# Reading a minibinder interface on a Brachyspira PepSY-like protein

An arginine on one of the target's strands gave this site its character, offering a positive charge, a long greasy stem and a backbone open to hydrogen bonding. The target was a PepSY-like domain-containing protein from Brachyspira, possibly just one domain of it, and the binder was a 75-residue minibinder. All structures and binding outcomes described here came from computational prediction, not from measurement.

Target sequence: LEVSYSQIYPSVQIWKVERDDGKFEVKLSNGAKIDFLYNGDWHSIDGEYNAVPFSALPANIASTIRNTYPQAAVIDVEKEWGNYKVKLNNFMELFISANGQLRGQKFDD

Starting binder sequence: GLRIVRYDNYTVLIFQDDTRTSVYAFNEDDDDDEGVQIYSSDDPNHIDVGGVTYDLATLTPEDLREIAERILAAQ

The two are predicted to dock like this:
């Protein structure tokens, strides 16, 4: 399932597209940044001054985050082999498997 | 999402969302890391290039190559 940049941030324009480290880096007008793999799937979303909306994540991943830290916002997310590394505004980093299982968490200031 | 096509010495990225289609090209013969926007449309379902209209929902690899050719030729 492919997720469009505008499904993540509905009101943004693409500011620039660059090649970086074997990926395509898309910089958006709100300051957020999305890296895409050469197959077109997103690899990472860096919200910068913006929360990464839970709607950008599969429902099971979003549910795990909300159950773990109901008050926290997502500020950065990265996918690797279907697993999710999620940074929250409370300085926690969560490691969540593709099926939504919380595999670990650590403090990441 | 994003579709990526290699065409001649170019890599072409086609961004399609619910409201727009945008196309960026990289010249592989240059060391330029910044893509050039070569197309933008308010119609997310179609690209109209040089009098030919393509339905984005049914694009084939050949259609993507033709679209890239026509857009790059217009530059």
């Amino acid at each position: 399932l492919e997720v469009s940049y505008s499904q993540i941030y509905p009101s943004v324009q693409i500011w620039k597209v660059e090649r970086d480290d074997g990926k395509f880096e898309v910089k958006l007008s709100n300051g957020a940044k999305i890296d895409f793999l050469y197959n077109g799937d997103w690899h990472s979303i860096d919200g910068e001054y913006n929360a990464v909306p839970f709607s950008a994540l599969p429902a099971n991943i979003a549910s795990t985050i909300r159950n773990t830290y109901p008050q926290a916002a997502v500020i950065d997310v990265e996918k690797e082999w279907g697993n999710y590394k999620v940074k929250l505004n409370n300085f926690m980093e969560l490691f969540i498997s593709a099926n939504g299982q919380l595999r670990g968490q650590k403090f990441d200031d | 999402g994003l579709r990526i096509v290699r065409y001649d010495n170019y890599t072409v990225l086609i961004f399609q969302d619910d409201t727009r289609t945008s196309v960026y090209a990289f010249n592989e013969d240059d060391d330029d890391d910044e893509g050039v926007q070569i197309y933008s449309s308010d119609d997310p379902n179609h690209i109209d290039v040089g009098g030919v209209t393509y339905d984005l929902a049914t694009l084939t690899p050949e259609d993507l190559r033709e679209i890239a050719e026509r857009i790059l030729a217009a530059q």

That arginine, target R19, lay beside a hydrophobic surface formed by target Y5, I14, V17, F24, V26, F36 and Y38. Three binder strands covered this surface, and an acidic binder loop ran along target K16 to R19. Each candidate was made from the best design so far and compared with it.

## The first and second binder strands

The first candidate, F15Y on the binder's second strand, was predicted to diminish binding sharply. Binder F15 had nestled among target Y5, I14, V17 and V26, but the tyrosine variant could not be placed with confidence. Tyrosine adds only a hydroxyl, which suggested that this pocket had little room for a polar group. The starting design was retained.

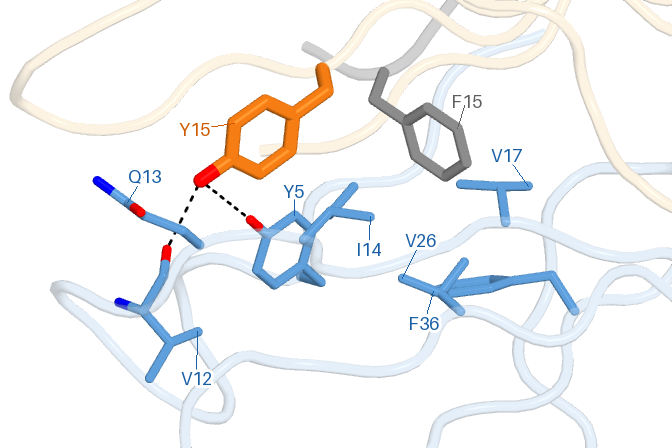
Binder F15Y near target Y5, I14, V17 and V26, with the old side chain gray, the new one orange and target residues blue, as in all the close-ups. Each close-up shows one of several predicted models, with close polar atoms joined by dashes; the description keeps to bonds found in a majority of the models.

L13K, on the same strand, scored far below the starting design and was dropped. Binder L13 had rested against the ring of target F24, whereas the lysine variant had no reliable docking arrangement. Covering a charged amine with a nonpolar surface would cost it its surrounding water, a plausible reason for the result.

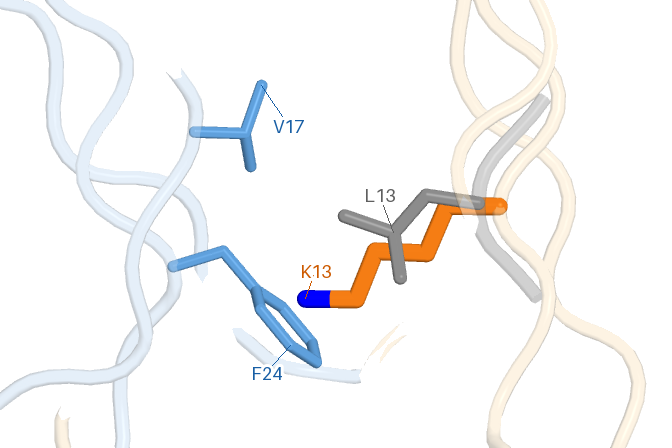
Binder L13K laid onto the earlier design's pose, beside target V17 and F24.

With I4Y, on the first strand, predicted affinity was essentially unchanged. Binder I4 had touched target F24 and Y38, while the tyrosine touched only Y38. Elsewhere, the hydrogen bond from binder D17 to target S6 disappeared. The position seemed to have room for an aromatic ring without benefiting from it, and isoleucine stayed.

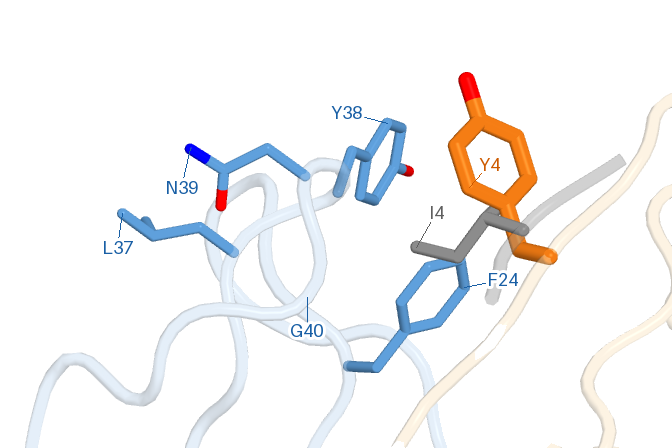
Binder I4Y with target F24, L37, Y38, N39 and G40.

The L13E candidate was expected to be a much weaker binder. Leucine's contact with target F24 gave way to an uncertain complex, as it had with lysine. Since both signs of charge fared badly, the likely problem was charge itself on a nonpolar patch. Leucine remained.

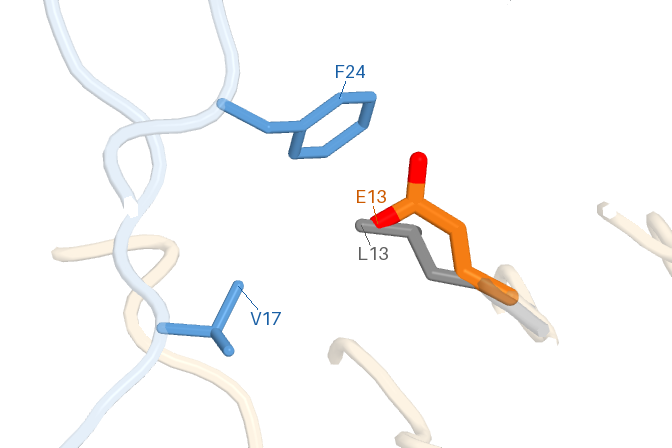
Binder L13E superimposed on the earlier design's pose, near target V17 and F24.

Predicted affinity was far lower for F15R, which was also discarded. In place of phenylalanine's fit among target Y5, I14, V17 and V26, there was no dependable binding geometry. Together with the tyrosine result, this pointed to a pocket suited to a wholly nonpolar side chain.

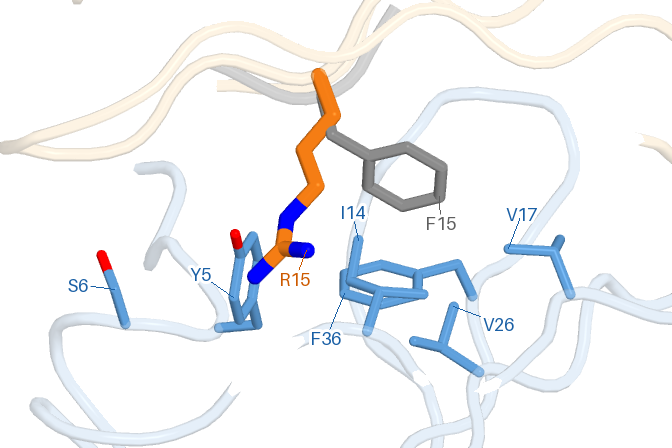
Binder F15R laid onto the earlier design's pose, among target Y5, I14, V17 and V26.

## The third strand and the target's arginine

F26R, on the binder's third strand, was predicted to diminish binding greatly. Binder F26 had lain against target V17, E18, R19 and F24, and the arginine variant had no convincing placement. It would have traded hydrophobic cover for a positive charge next to target R19, both probably unfavorable. The starting design stood.

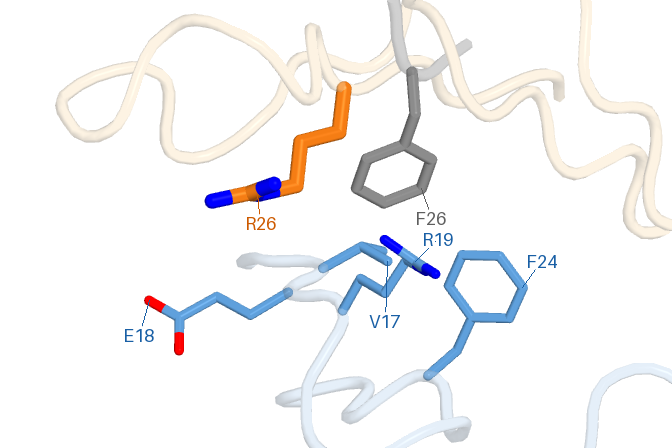
Binder F26R with target V17, E18, R19 and F24.

The binder substitution Y24K scored far below the starting design and was set aside. The tyrosine ring had covered target I14 and V17, but with lysine the complex was too uncertain to interpret. A slender, charged chain was presumably a poor replacement for a broad ring over these aliphatic residues.

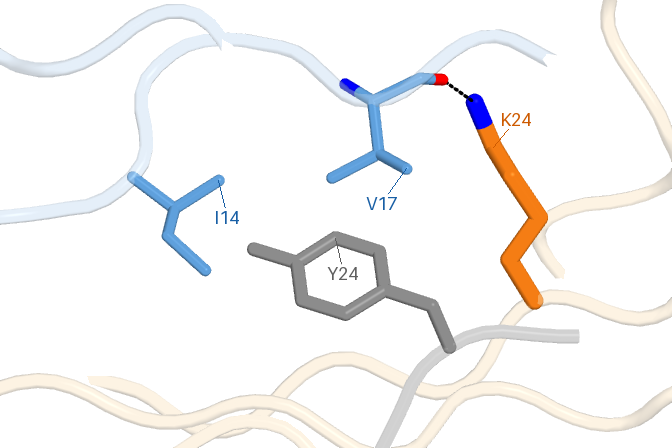
Binder Y24K beside target I14 and V17.

For F26T, predicted affinity was again much lower, so the substitution was not kept. No trustworthy arrangement replaced the ring's contacts around target R19 and F24. Threonine is uncharged, so charge could not be the whole story at this position; its short, partly polar side chain probably covered too little surface.

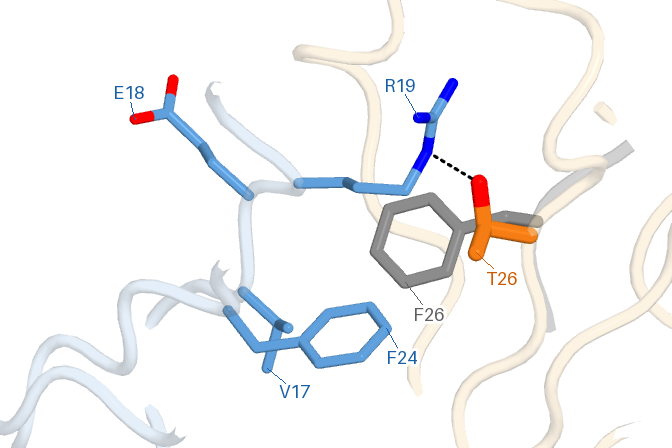
Binder F26T near target V17, E18, R19 and F24.

F26Q was expected to give a far weaker binder and was likewise dropped. Glutamine reaches farther than threonine, yet this variant also lacked a well-defined complex. Length apparently did not help when the side chain ended in a polar amide where phenylalanine had met target V17 and F24.

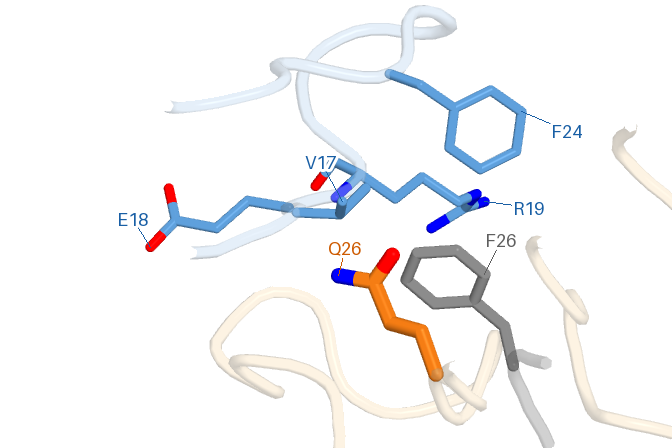
Binder F26Q facing target V17, E18, R19 and F24.

The F26E candidate scored far below the starting design, which stayed in place. Glutamate could in principle have paired with target R19, but no credible complex emerged. It would also have been near target E18 and F24. The original ring's contact with the arginine was thus probably better understood as packing than as a vacancy for an opposite charge.

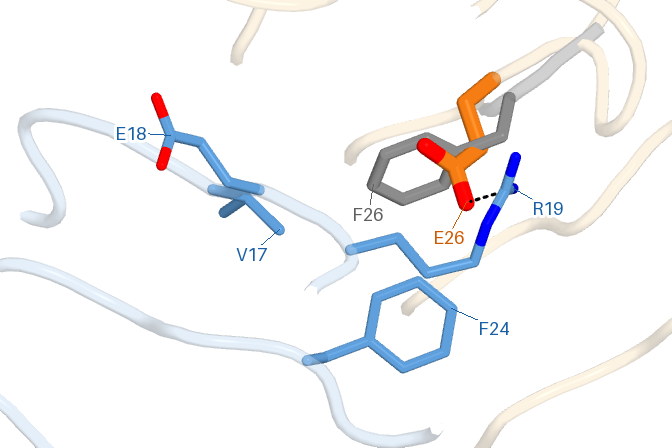
Binder F26E alongside target V17, E18, R19 and F24.

F26P was predicted to diminish binding severely and was not adopted. Phenylalanine's packing around target R19 and F24 had no reliable counterpart in this variant. Proline is nonpolar, but it is short, lacks a backbone amide hydrogen and fits poorly within strands, so it may have disturbed the binder's own sheet.

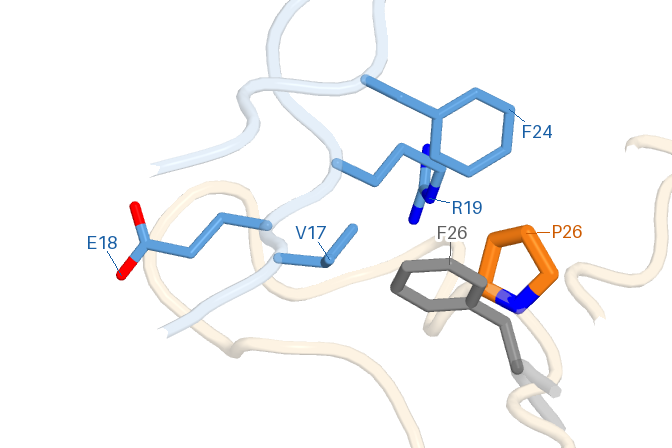
Binder F26P with target V17, E18, R19 and F24.

A candidate combining L13I, N27L and D32K had lower predicted affinity than the starting design. Previously, binder L13 had met target F24, binder N27 on the third strand had grazed target R19, and the backbone of binder loop residue D32 had hydrogen bonded to that arginine. The variant's position on the target was uncertain. Altered branching, a lost polar group or a new positive charge near the arginine could each have mattered. None was isolated, and none was kept.

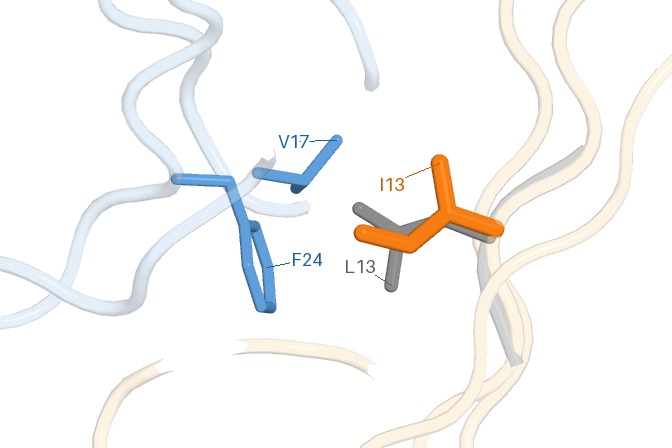
Binder L13I beside target V17 and F24.

## The third strand, from target Y5 to R19

S22Q was predicted to boost binding. Binder S22 had made no consistent contact with the target, whereas glutamine hydrogen bonded to target Y5. Its greater length probably brought a polar group within reach of a partner at the rim of the hydrophobic patch. Hydrogen bonds from binder D17 to target S6 and from binder R20 to the backbone of target V12 were lost, so simply tallying bonds would have been misleading. This became the best design so far.

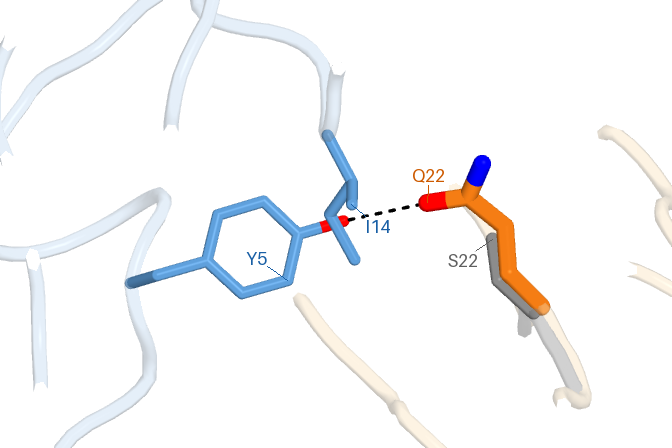
Binder S22Q with target Y5 and I14.

F26P, now made in the S22Q background, scored far below that design and was discarded again. The ring's contacts with target V17, E18, R19 and F24 once more gave way to an unresolved complex. The glutamine evidently could not offset a proline farther along the same strand.

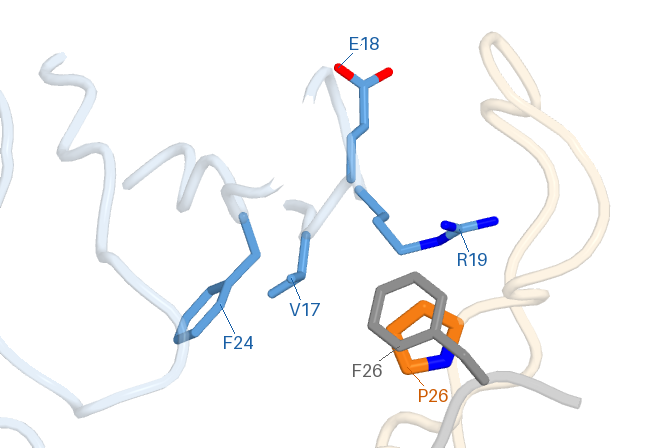
Close-up of binder F26P near target V17, E18, R19 and F24.

The candidate carrying Y24F, F26L and E28D was expected to be a stronger binder than the S22Q design. Binder F24 covered target I14 and V17, as tyrosine had. Binder L26 retained contact with target R19 and F24 but gave up V17 and E18, and binder loop residue D28 preserved the salt bridge to target R19. Elsewhere, binder T11 came against target F24, and binder Q22 hydrogen bonded to the backbone of target I14. A hydrogen bond between binder D17 and target Y5 was lost.

Each substitution preserved the broad chemistry of its position, and the smaller side chains may have let the surfaces settle differently. Their individual contributions were unknown, but the result showed that binder position 26 did not have to be aromatic. All three were carried forward.

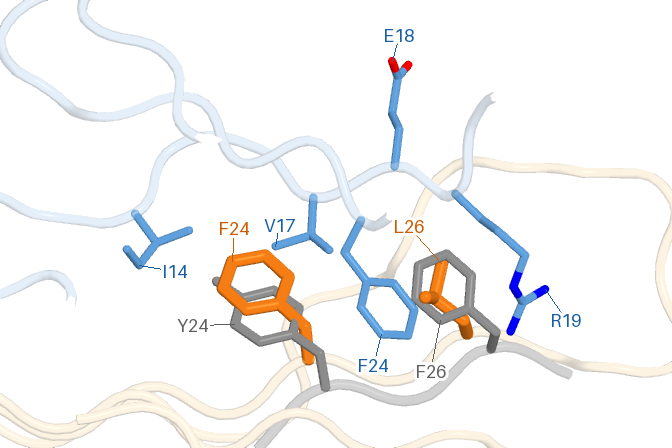
Binder F26L and Y24F with target I14, V17, E18, R19 and F24.

## The hydrophobic patch and its edges

Combining the binder substitutions L2M, F24I and L26V was predicted to diminish binding greatly. Binder L2, on the first strand, had touched target F36. Binder F24 had covered target I14 and V17, and binder L26 had met target R19 and F24. The variant could not be docked reliably, although all its new residues were hydrophobic. The shorter, beta-branched isoleucine and valine may have left gaps. The best design so far was unchanged.

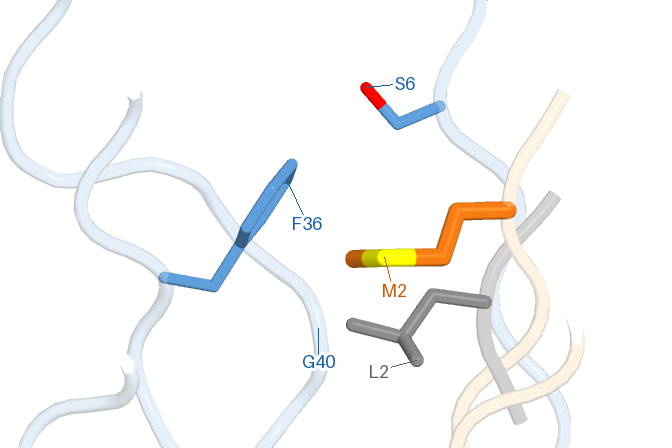
Binder L2M near target S6, F36 and G40.

L2M alone scored about level with the best design so far. Methionine kept leucine's contact with target F36 and also reached target G40, with no predicted benefit, so leucine stayed. This tolerance suggested that the preceding loss came from F24I, L26V or the combination, rather than from methionine by itself.

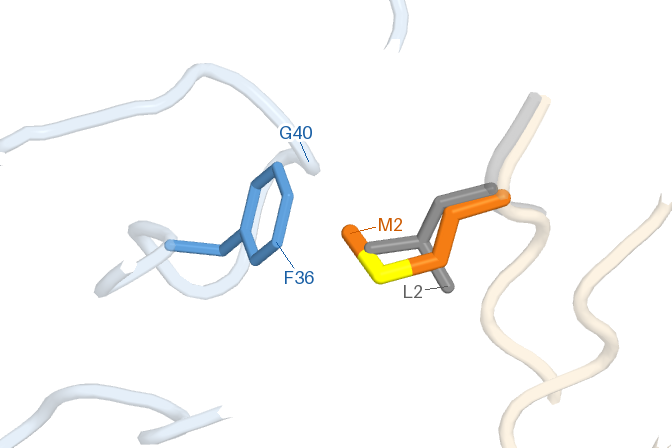
Binder L2M with target F36 and G40.

## The acidic loop

With E34N in the binder's loop, predicted affinity was higher. Binder E34 had pressed against target K16 and E18, bringing its negative charge close to that of E18. Asparagine only brushed target K16, V17 and E18. Meanwhile, binder D33 gained a salt bridge to target R19, and binder L13 gained contact with target V17. Relief of charge repulsion probably outweighed the reduced packing, and the substitution was kept.

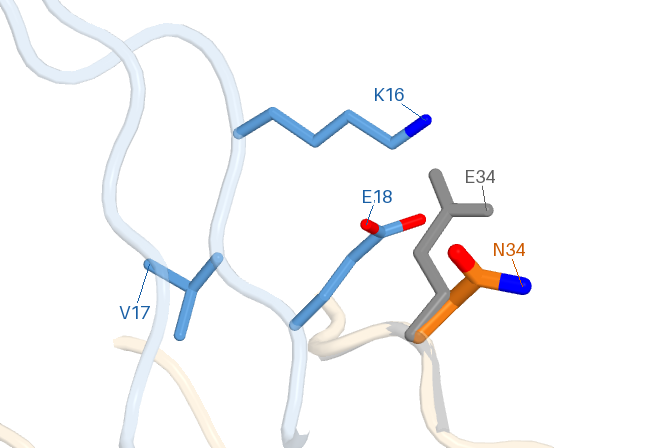
Binder E34N beside target K16, V17 and E18.

## The assembled interface

The best design overall carried S22Q, Y24F, F26L, E28D and E34N. It was expected to be a much stronger binder than the starting design, and its interface was predicted with confidence.

Final binder sequence: GLRIVRYDNYTVLIFQDDTRTQVFALNDDDDDDNGVQIYSSDDPNHIDVGGVTYDLATLTPEDLREIAERILAAQ

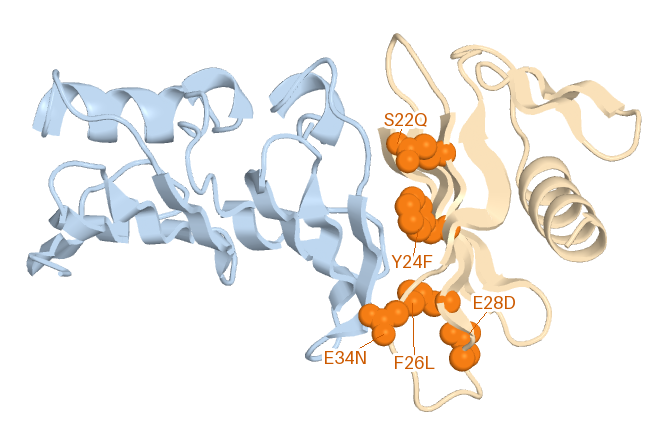
The whole final complex, with the target pale blue, the binder pale orange and the side chains that differ from the start shown as orange spheres.

## What the predictions favored at this site

The predictions favored a hydrophobic center: binder F15 among target Y5, I14, V17 and V26, and binder L13 against target V17 and F24. Binder position 24 suited an aromatic ring over target I14 and V17, and position 26 suited leucine or phenylalanine against target R19 and F24. Binder positions 2 and 4 were more forgiving, accepting other bulky side chains.

Around that center, the favored residues were polar. Binder Q22 had the reach to hydrogen bond to the target, ultimately to the backbone of I14, while neutral N34 suited the neighborhood of target E18. Binder D28 and D33 formed salt bridges with target R19. The backbones of binder D33 and G35 paired with those of target R19 and V17, although those two binder positions were never varied.

The predictions argued against charge at binder positions 13, 15, 24 and 26, an added hydroxyl at 15, and polar residues or proline at 26. They also disfavored an acid facing target E18 and, less certainly, shrinking binder positions 24 and 26 together to beta-branched side chains.